Antibody mutations against limonene-1,2-epoxide hydrolase

The target is limonene-1,2-epoxide hydrolase from Actinomycetes: MSIDNERVVRDFLGAMGPTPADIGAAVDRFLTEDCVWENPGSPVCRGREQIMALMPPAFAQLVVRFRSVAVTGDTVLVERVEDMLRTDGTPIAANLKVAAAFELRDGRISAWRDYFDITRLISESEDTAG

The starting antibody Fv, numbered sequentially along each chain: VH: QVQLQESGPGLVKPSETLSLTCTVSGFSDSSYSDHWVRQAPGKGLEWLGVISDVGLLVYNTPFTSRLTISVDTSKNQFSLKLSSVTAADTAVYYCARVRRRAFEHWGQGTLVTVSS VL: EIVLTQSPDFQSVTPKEKVTITCRASQSVGNILHWYQQKPDQSPKLLIKHASTLESGIPSRFSGSGSGTDFTLTINSLEAEDAATYYCQQGKGVPRTFGQGTKLEIK

Predicted starting complex, target first:
């Protein structure tokens, strides 16, 4: 019996959309009930309920472009670029570089740690695009 | 002519949750973020956290375990909850709108006193 | 965290004199440094944004200068209504931070 942890992580990120309900379904399917999610500058989320509460209400789809993926034991390390999209396809965030660590238990994600430039993200929302 | 106004109880008992709402009127609908800032009596301004116009949240590190910021777009409101308060949380609480990284619009402020 | 240190903490001033307040950042903030005035029992009011841009409706006696780590707010001819506490704030980093304030009082 071999659990392909890399495939679980790729499938999770690929299942995030195209509707907010699909994001909820992906969280229920791929994460453990006690999953811990950590993001720069945000509170640590423990469990699926807190994870869903932190998701922006307008967030409908994650579009991921993988750069590097490495597996060591039960940890999957991911370098990716992503877009976070609304239902109408307009971006909440575009071309965000993210490094991440995913820990897995029994084929489900038990820890999810993202690393990205939070200053760029907040600053873009305040700067006039034009 | 963005206007912000804080509302909520002015007295909170120790160990309970401080809860405030900021109502926004006259606003433009793009390229901003909404922040909470507090000022203890006779002290300076302390940044608490931000929710962006797209719903991204960031909290100042000392508050990450106690602070919740949320938005109700249907009411043009955003809210602050600070749990497990002590006398050190007594302050004037301001909501503010930031554009181009400057705090352009401030509410009038509301004093919240933490006392038995 | 980017620490902003203002000087002086307090100054007692005579009307019509020139007043200078400084703000030093612990690391470069480029020009993303803003100045606010707070009168007693009032909310802060934006005076100067991006180091030197005067906010609409602010009297021309106020000006700002500097970049990087060293910034100055100047009031060229102080008026009695300028008695207030003045804060600098940086928007380069997260968390956003404020200086400790400079209180001006009229002699």
């Amino acid at each position: 019996m071999s659990i392909d942890n890399e495939r679980v992580v790729r499938d999770f990120l690929g299942a995030m959309g195209p509707t907010p309900a699909d994001i909820g379904a992906a969280v229920d399917r791929f994460l453990t009930e006690d999953c811990v999610w950590e993001n720069p500058g945000s509170p640590v989320c423990r469990g699926r309920e807190q994870i869903m509460a932190l998701m922006p209400p307008a967030f409908a789809q994650l579009v991921v472009r993988f750069r590097s993926v490495a597996v060591t034991g039960d940890t999957v390390l991911v370098e990716r670029v992503e877009d976070m999209l609304r239902t109408d396809g307009t971006p909440i965030a575009a071309n965000l570089k993210v490094a991440a660590a995913f820990e897995l238990r029994d084929g489900r994600i038990s820890a999810w740690r993202d690393y990205f430039d939070i200053t760029r993200l907040i600053s873009e929302s305040e700067d006039t695009a034009g | 002519q963005v206007q912000l106004q804080e509302s909520g109880p002015g007295l909170v008992k120790p160990s309970e949750t401080l809860s405030l709402t900021c109502t926004v009127s006259g606003f433009s609908d793009s390229s901003y973020s909404d922040h909470w800032v507090r000022q203890a009596p006779g002290k300076g301004l302390e940044w608490l956290g931000v929710i962006s116009d797209v719903g991204l949240l960031v909290y100042n590190t000392p508050f990450t375990s106690r602070l919740t910021i949320s938005v109700d777009t249907s009411k043009n409101q955003f809210s602050l909850k600070l749990s497990s308060v002590t006398a050190a949380d007594t302050a004037v609480y301001y909501c503010a709108r930031v554009r181009r990284r400057a705090f352009e619009h401030w509410g009038q402020g509301t004093l919240v006193t933490v006392s038995s | 965290e980017i620490v902003l240190t203002q000087s002086p903490d307090f100054q007692s001033v005579t009307p019509k004199e020139k007043v200078t307040i400084t703000c030093r950042a612990s690391q470069s903030v480029g020009n993303i440094l803003h100045w606010y005035q707070q009168k007693p029992d009032q909310s802060p009011k934006l005076l100067i944004k991006h180091a030197s841009t005067l906010e609409s409706g602010i009297p021309s006696r106020f000006s700002g200068s500097g970049s990087g780590t060293d910034f100055t707010l100047t009031i060229n001819s102080l008026e009695a209504e300028d008695a207030a506490t003045y804060y600098c704030q940086q928007g380069k980093g997260v968390p956003r931070t404020f200086g400790q304030g400079t209180k001006l009082e009229i002699k």

All structures and binding changes here are computed predictions, unconfirmed by measurement.

1. Q: Heavy Ser52, in CDR-H2, grazes target Ile122 and Ser125. Would mutating serine 52 to aspartate make binding weaker or stronger? A: Weaker, by prediction. Asp52 hydrogen-bonds to the target Ser123 backbone, but heavy His35 and Val98 lose contact with target Glu126, perhaps because the added negative charge repels it.

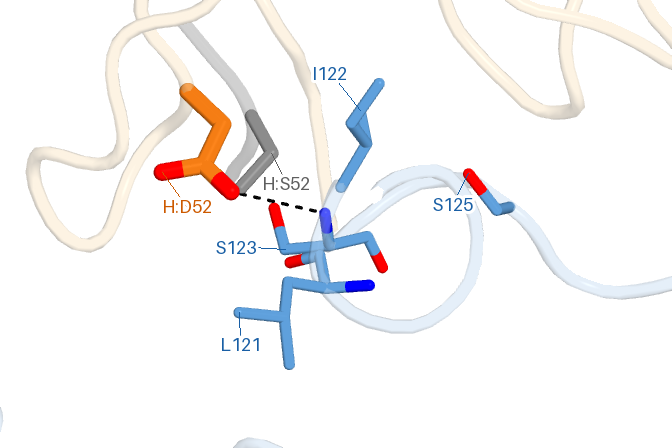
Heavy serine 52 to aspartate, with the old side chain gray, the new one orange, and target Leu121, Ile122, Ser123 and Ser125 blue. Here and below, any dashes link polar atoms that lie close in one sampled model; the text counts only contacts that most of the models share.

2. Q: Heavy Arg99, in CDR-H3, brushes target Glu126 and Thr128. Will changing arginine 99 to glutamate let the antibody engage more strongly? A: No, predicted binding is about the same. Glu99 stays marginal, which may explain why charge reversal is tolerated. Heavy Ser31 gains a backbone hydrogen bond as heavy Tyr32 loses one.

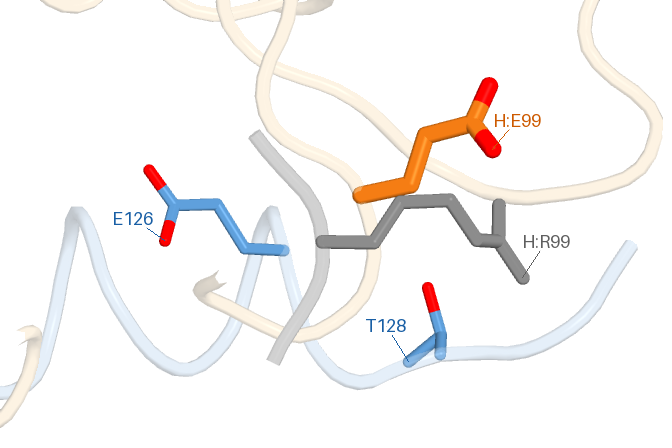
Heavy arginine 99 to glutamate, with target Glu126 and Thr128.

3. Q: Heavy Ser52 sits loosely against target Ile122 and Ser125. Would mutating serine 52 to glycine cost the antibody grip? A: Yes, its predicted grip loosens greatly. No reliable bound arrangement emerges, so contacts cannot explain this. Glycine may make the loop too flexible.

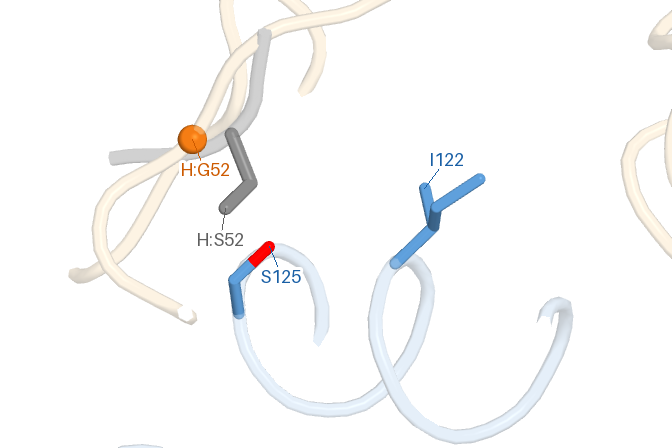
Heavy serine 52 to glycine, with target Ile122 and Ser125.

4. Q: At that same lightly engaged position, what is the net effect of mutating heavy serine 52 to glutamine? A: A predicted loss in binding. Gln52 hydrogen-bonds to target Ser125 and the target Leu121 backbone, gains that leave the loss unexplained. The site may prefer a short, neutral side chain.

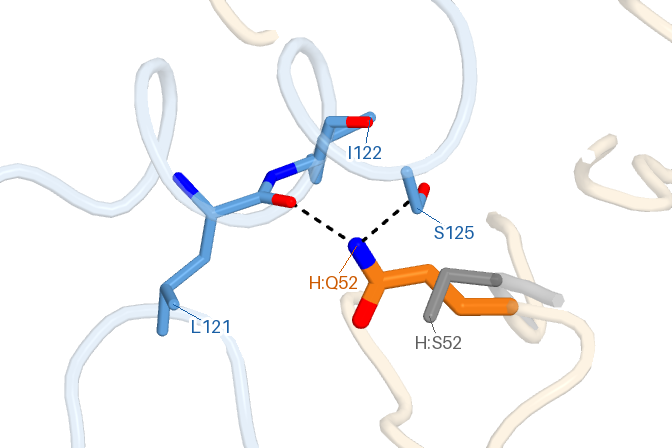
Heavy serine 52 to glutamine, with target Leu121, Ile122 and Ser125.

5. Q: Heavy Ser31, in CDR-H1, skims target Ser125 through Ala129. Would the serine 31 to threonine variant bind more weakly or more strongly than the working design? A: Neither; they are predicted to be roughly equal. Thr31 rests on target Thr128 and hydrogen-bonds to the backbone there and at target Ser125. These bonds may merely replace bonds to water.

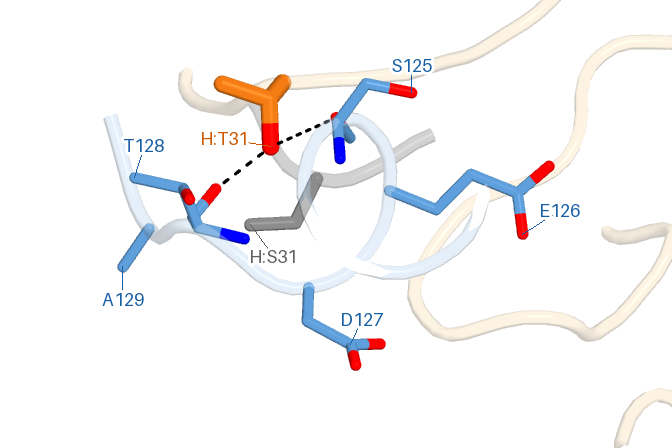
Heavy serine 31 to threonine, with target Ser125 through Ala129.

6. Q: Heavy Leu56, in CDR-H2, lies against target Leu121. Will changing leucine 56 to aspartate strengthen engagement? A: No, computed binding is far weaker. The variant has no dependable placement on the target. A charge is probably costly against this hydrophobic surface.

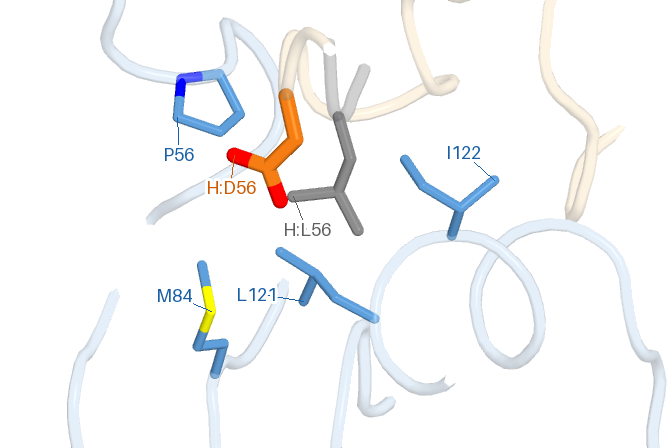
Heavy leucine 56 to aspartate, with target Pro56, Met84, Leu121 and Ile122.

7. Q: Heavy Leu57, in CDR-H2, touches target Leu54, and its backbone hydrogen-bonds to target Ser42. Would the leucine 57 to threonine variant lose grip? A: No, its predicted grip tightens, and it becomes the working design. The antibody shifts, and Thr57 bonds to the target Gly41 backbone through both backbone and hydroxyl, while heavy Tyr59 lets go of that loop. Heavy Val54 gains contact with target Pro56. A short polar side chain seems to suit the loop's available backbone.

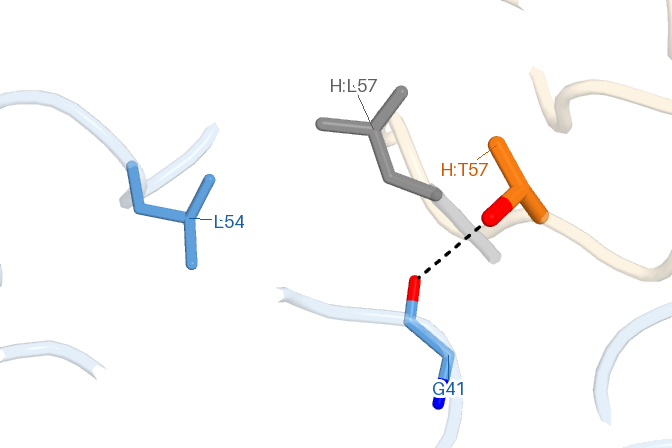
Heavy leucine 57 to threonine, with target Gly41 and Leu54.

8. Q: Heavy Ser33, in CDR-H1, touches and hydrogen-bonds to target Glu126. What is the net effect of mutating serine 33 to isoleucine? A: A predicted gain, and Ile33 joins Thr57 in the working design. Ile33 gives up the bond but covers target Ser125 and Glu126, while heavy Asp29 and Ser30 reach the target's terminal Gly130. A snugger fit probably outweighs the lost bond.

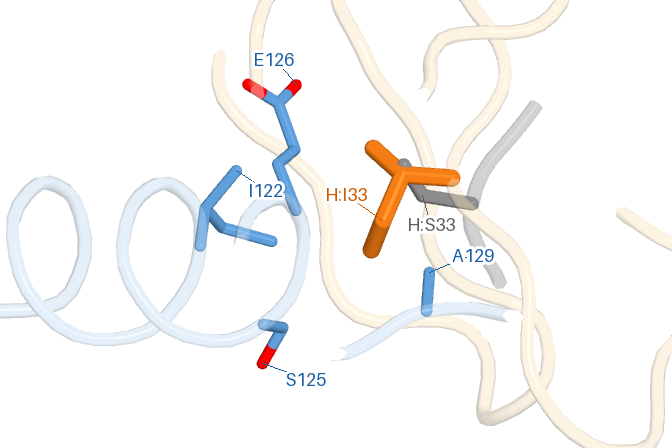
Heavy serine 33 to isoleucine, with target Ile122, Ser125, Glu126 and Ala129.

9. Q: Heavy Arg99 now grazes target Glu126, Ala129 and Gly130. Would mutating arginine 99 to glutamate weaken or strengthen this working design's binding? A: It is predicted to weaken it. Glu99 makes little contact, but heavy Asp29 and Ser30 lose target Gly130. A previously harmless charge may now repel the target's nearby C-terminus.

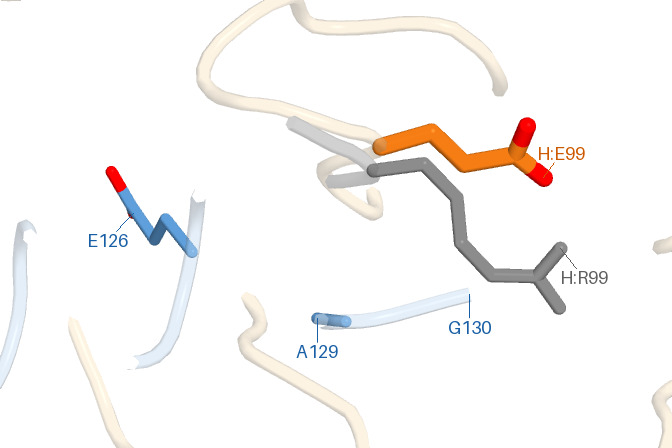
Heavy arginine 99 to glutamate, with target Glu126, Ala129 and Gly130.

10. Q: Across the three heavy CDRs, Asp29 touches target Gly130, Asp53 forms a salt bridge with target Arg86, and Arg100 shares a backbone hydrogen bond with target Glu126. Will mutating aspartate 29 to asparagine, aspartate 53 to lysine and arginine 100 to tryptophan together strengthen engagement? A: No, predicted binding is much weaker. No trustworthy complex emerges. Heavy Lys53 could repel target Arg86, but no single mutation can be blamed.

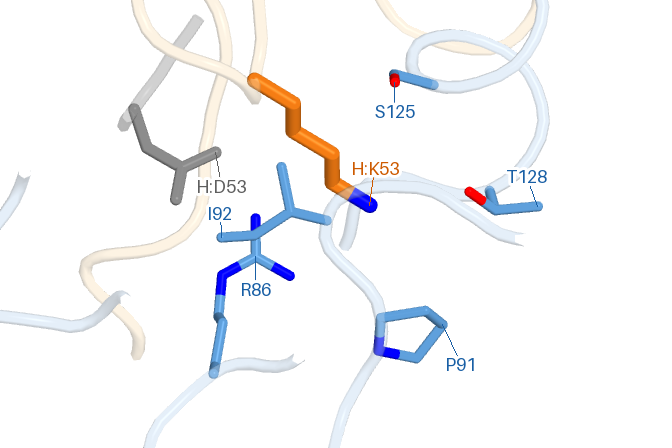
Heavy aspartate 53 to lysine, overlaid on the earlier design's pose, with target Arg86, Pro91 and Ile92.

11. Q: Heavy Ser31 shares a backbone hydrogen bond with target Gly130, heavy Tyr32 brushes target Ala129, and heavy Thr57 holds target Gly41. Would combining serine 31 to arginine, tyrosine 32 to leucine and threonine 57 to aspartate cost grip? A: Yes, the modelled grip loosens sharply. Arg31 meets target Thr128, Leu32 finds no lasting partner, and the antibody shifts, with Asp57 taking up Leu57's old contacts. Losing the bonds to target Gly41 and Gly130 may be responsible, though the mutations' effects cannot be separated.

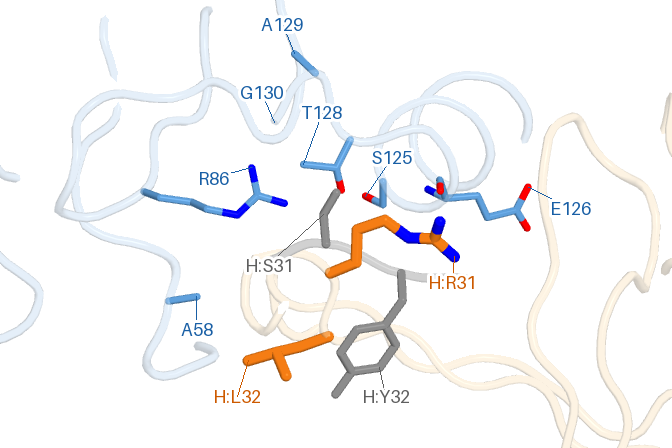
Heavy serine 31 to arginine and tyrosine 32 to leucine, with target Thr128, Ala129 and Gly130.

12. Q: Heavy Ile33 covers target Ser125 and Glu126. What is the net effect of mutating isoleucine 33 to asparagine? A: A large predicted loss. Asn33 hydrogen-bonds to both residues and to the target Ile122 backbone, yet heavy Asp29 and Ser30 release target Gly130. As the comparison with serine also suggests, nonpolar bulk seems worth more here than hydrogen bonds.

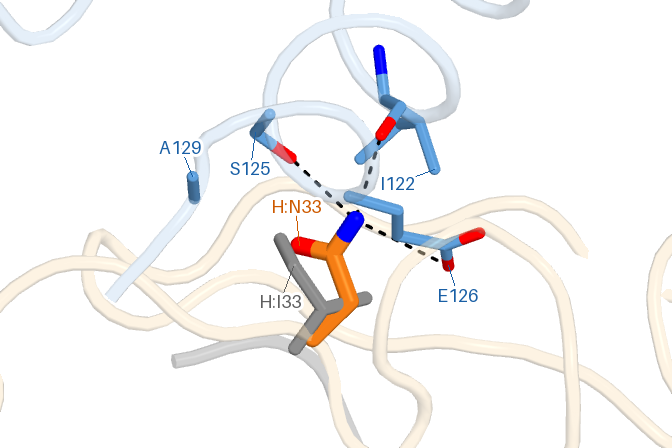
Heavy isoleucine 33 to asparagine, with target Ile122, Ser125, Glu126 and Ala129.

13. Q: Heavy Ser31 pairs its backbone with target Gly130. Would the serine 31 to tryptophan variant bind more weakly or more strongly? A: Far more weakly, by prediction. Trp31 leans on target Ala58 and Arg86, and both it and heavy Ser30 lack the former bonds to target Gly130. The large ring probably displaces the target's tail.

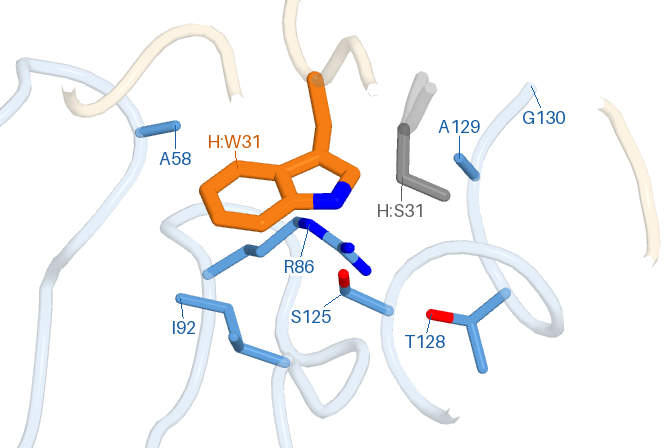
Heavy serine 31 to tryptophan, with target Ala58, Arg86 and Gly130.

14. Q: Heavy Ser31 bonds to target Gly130, heavy Ser52 grazes target Ile122, and light Val94, in CDR-L3, touches target Thr119. Will mutating heavy serine 31 to valine, heavy serine 52 to threonine and light valine 94 to phenylalanine strengthen engagement? A: Yes, predicted binding is stronger, and all three enter the working design. Val31 keeps the backbone bond and nestles against target Arg86 and Ala129. Phe94 retains target Thr119 and joins heavy Thr52 and Val58 around target Ile122. Better hydrophobic burial is a plausible cause, but no mutation earns the credit alone.

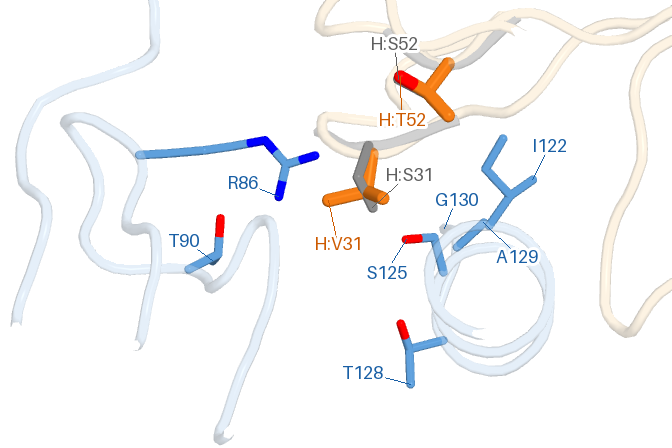
Heavy serine 31 to valine and serine 52 to threonine, with target Arg86, Ile122, Ala129 and Gly130.

15. Q: Heavy Val98, in CDR-H3, rests against target Glu126. Would the valine 98 to arginine variant lose grip? A: Yes, its predicted grip loosens. Arg98 adds a salt bridge with target Glu126, and hydrogen bonds appear elsewhere, so the contacts do not explain the loss. A further positive charge may crowd a glutamate already paired with light Arg96.

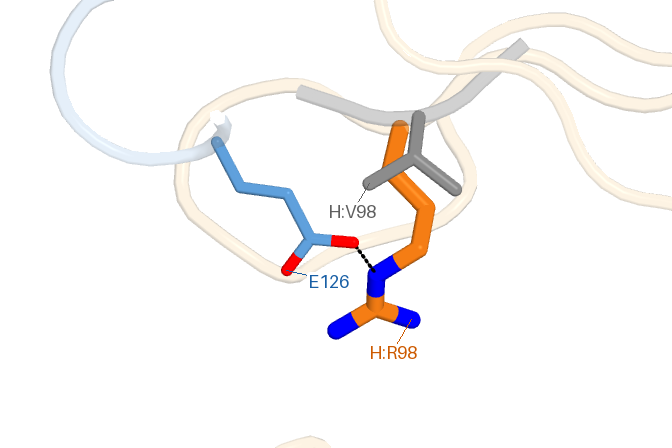
Heavy valine 98 to arginine, with target Glu126.

The best design overall is variant 14, predicted to bind far better than the start. It carries heavy Val31, Ile33, Thr52 and Thr57, and light Phe94: VH: QVQLQESGPGLVKPSETLSLTCTVSGFSDSVYIDHWVRQAPGKGLEWLGVITDVGLTVYNTPFTSRLTISVDTSKNQFSLKLSSVTAADTAVYYCARVRRRAFEHWGQGTLVTVSS VL: EIVLTQSPDFQSVTPKEKVTITCRASQSVGNILHWYQQKPDQSPKLLIKHASTLESGIPSRFSGSGSGTDFTLTINSLEAEDAATYYCQQGKGFPRTFGQGTKLEIK

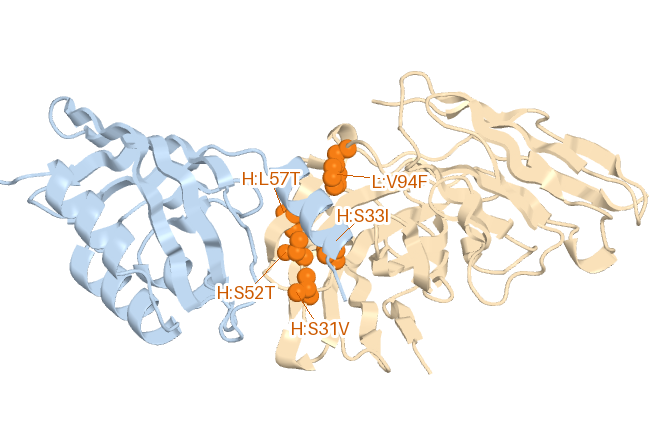
The final complex, with the target pale blue, the antibody pale orange and the mutated side chains as orange spheres.

The predictions favor a binder that grips the target helix from Ile118 to Asp127. Heavy Val50, Leu56 and Val58 and light Phe94 supply hydrophobic cover around target Ile118, Leu121 and Ile122, joined by short, neutral heavy Thr52. Target Glu126 takes nonpolar contact from heavy Ile33 and Val98, hydrogen bonds from heavy His35 and the heavy Arg100 backbone, and a salt bridge from light Arg96. Opposite charges also pair heavy Arg101 with target Asp127, and heavy Asp53 with target Arg86. Beyond the helix, the predictions favor threonine at heavy 57 for the target Gly41 loop, and a compact residue at heavy 31 that leaves room for the target's tail.

They disfavor glycine, aspartate or glutamine at heavy 52, aspartate at heavy 56, a bulky ring at heavy 31, small polar residues at heavy 33, arginine at heavy 98 and, once the tail is engaged, glutamate at heavy 99. Close fit appears to be a better guide to predicted binding here than extra hydrogen bonds or salt bridges.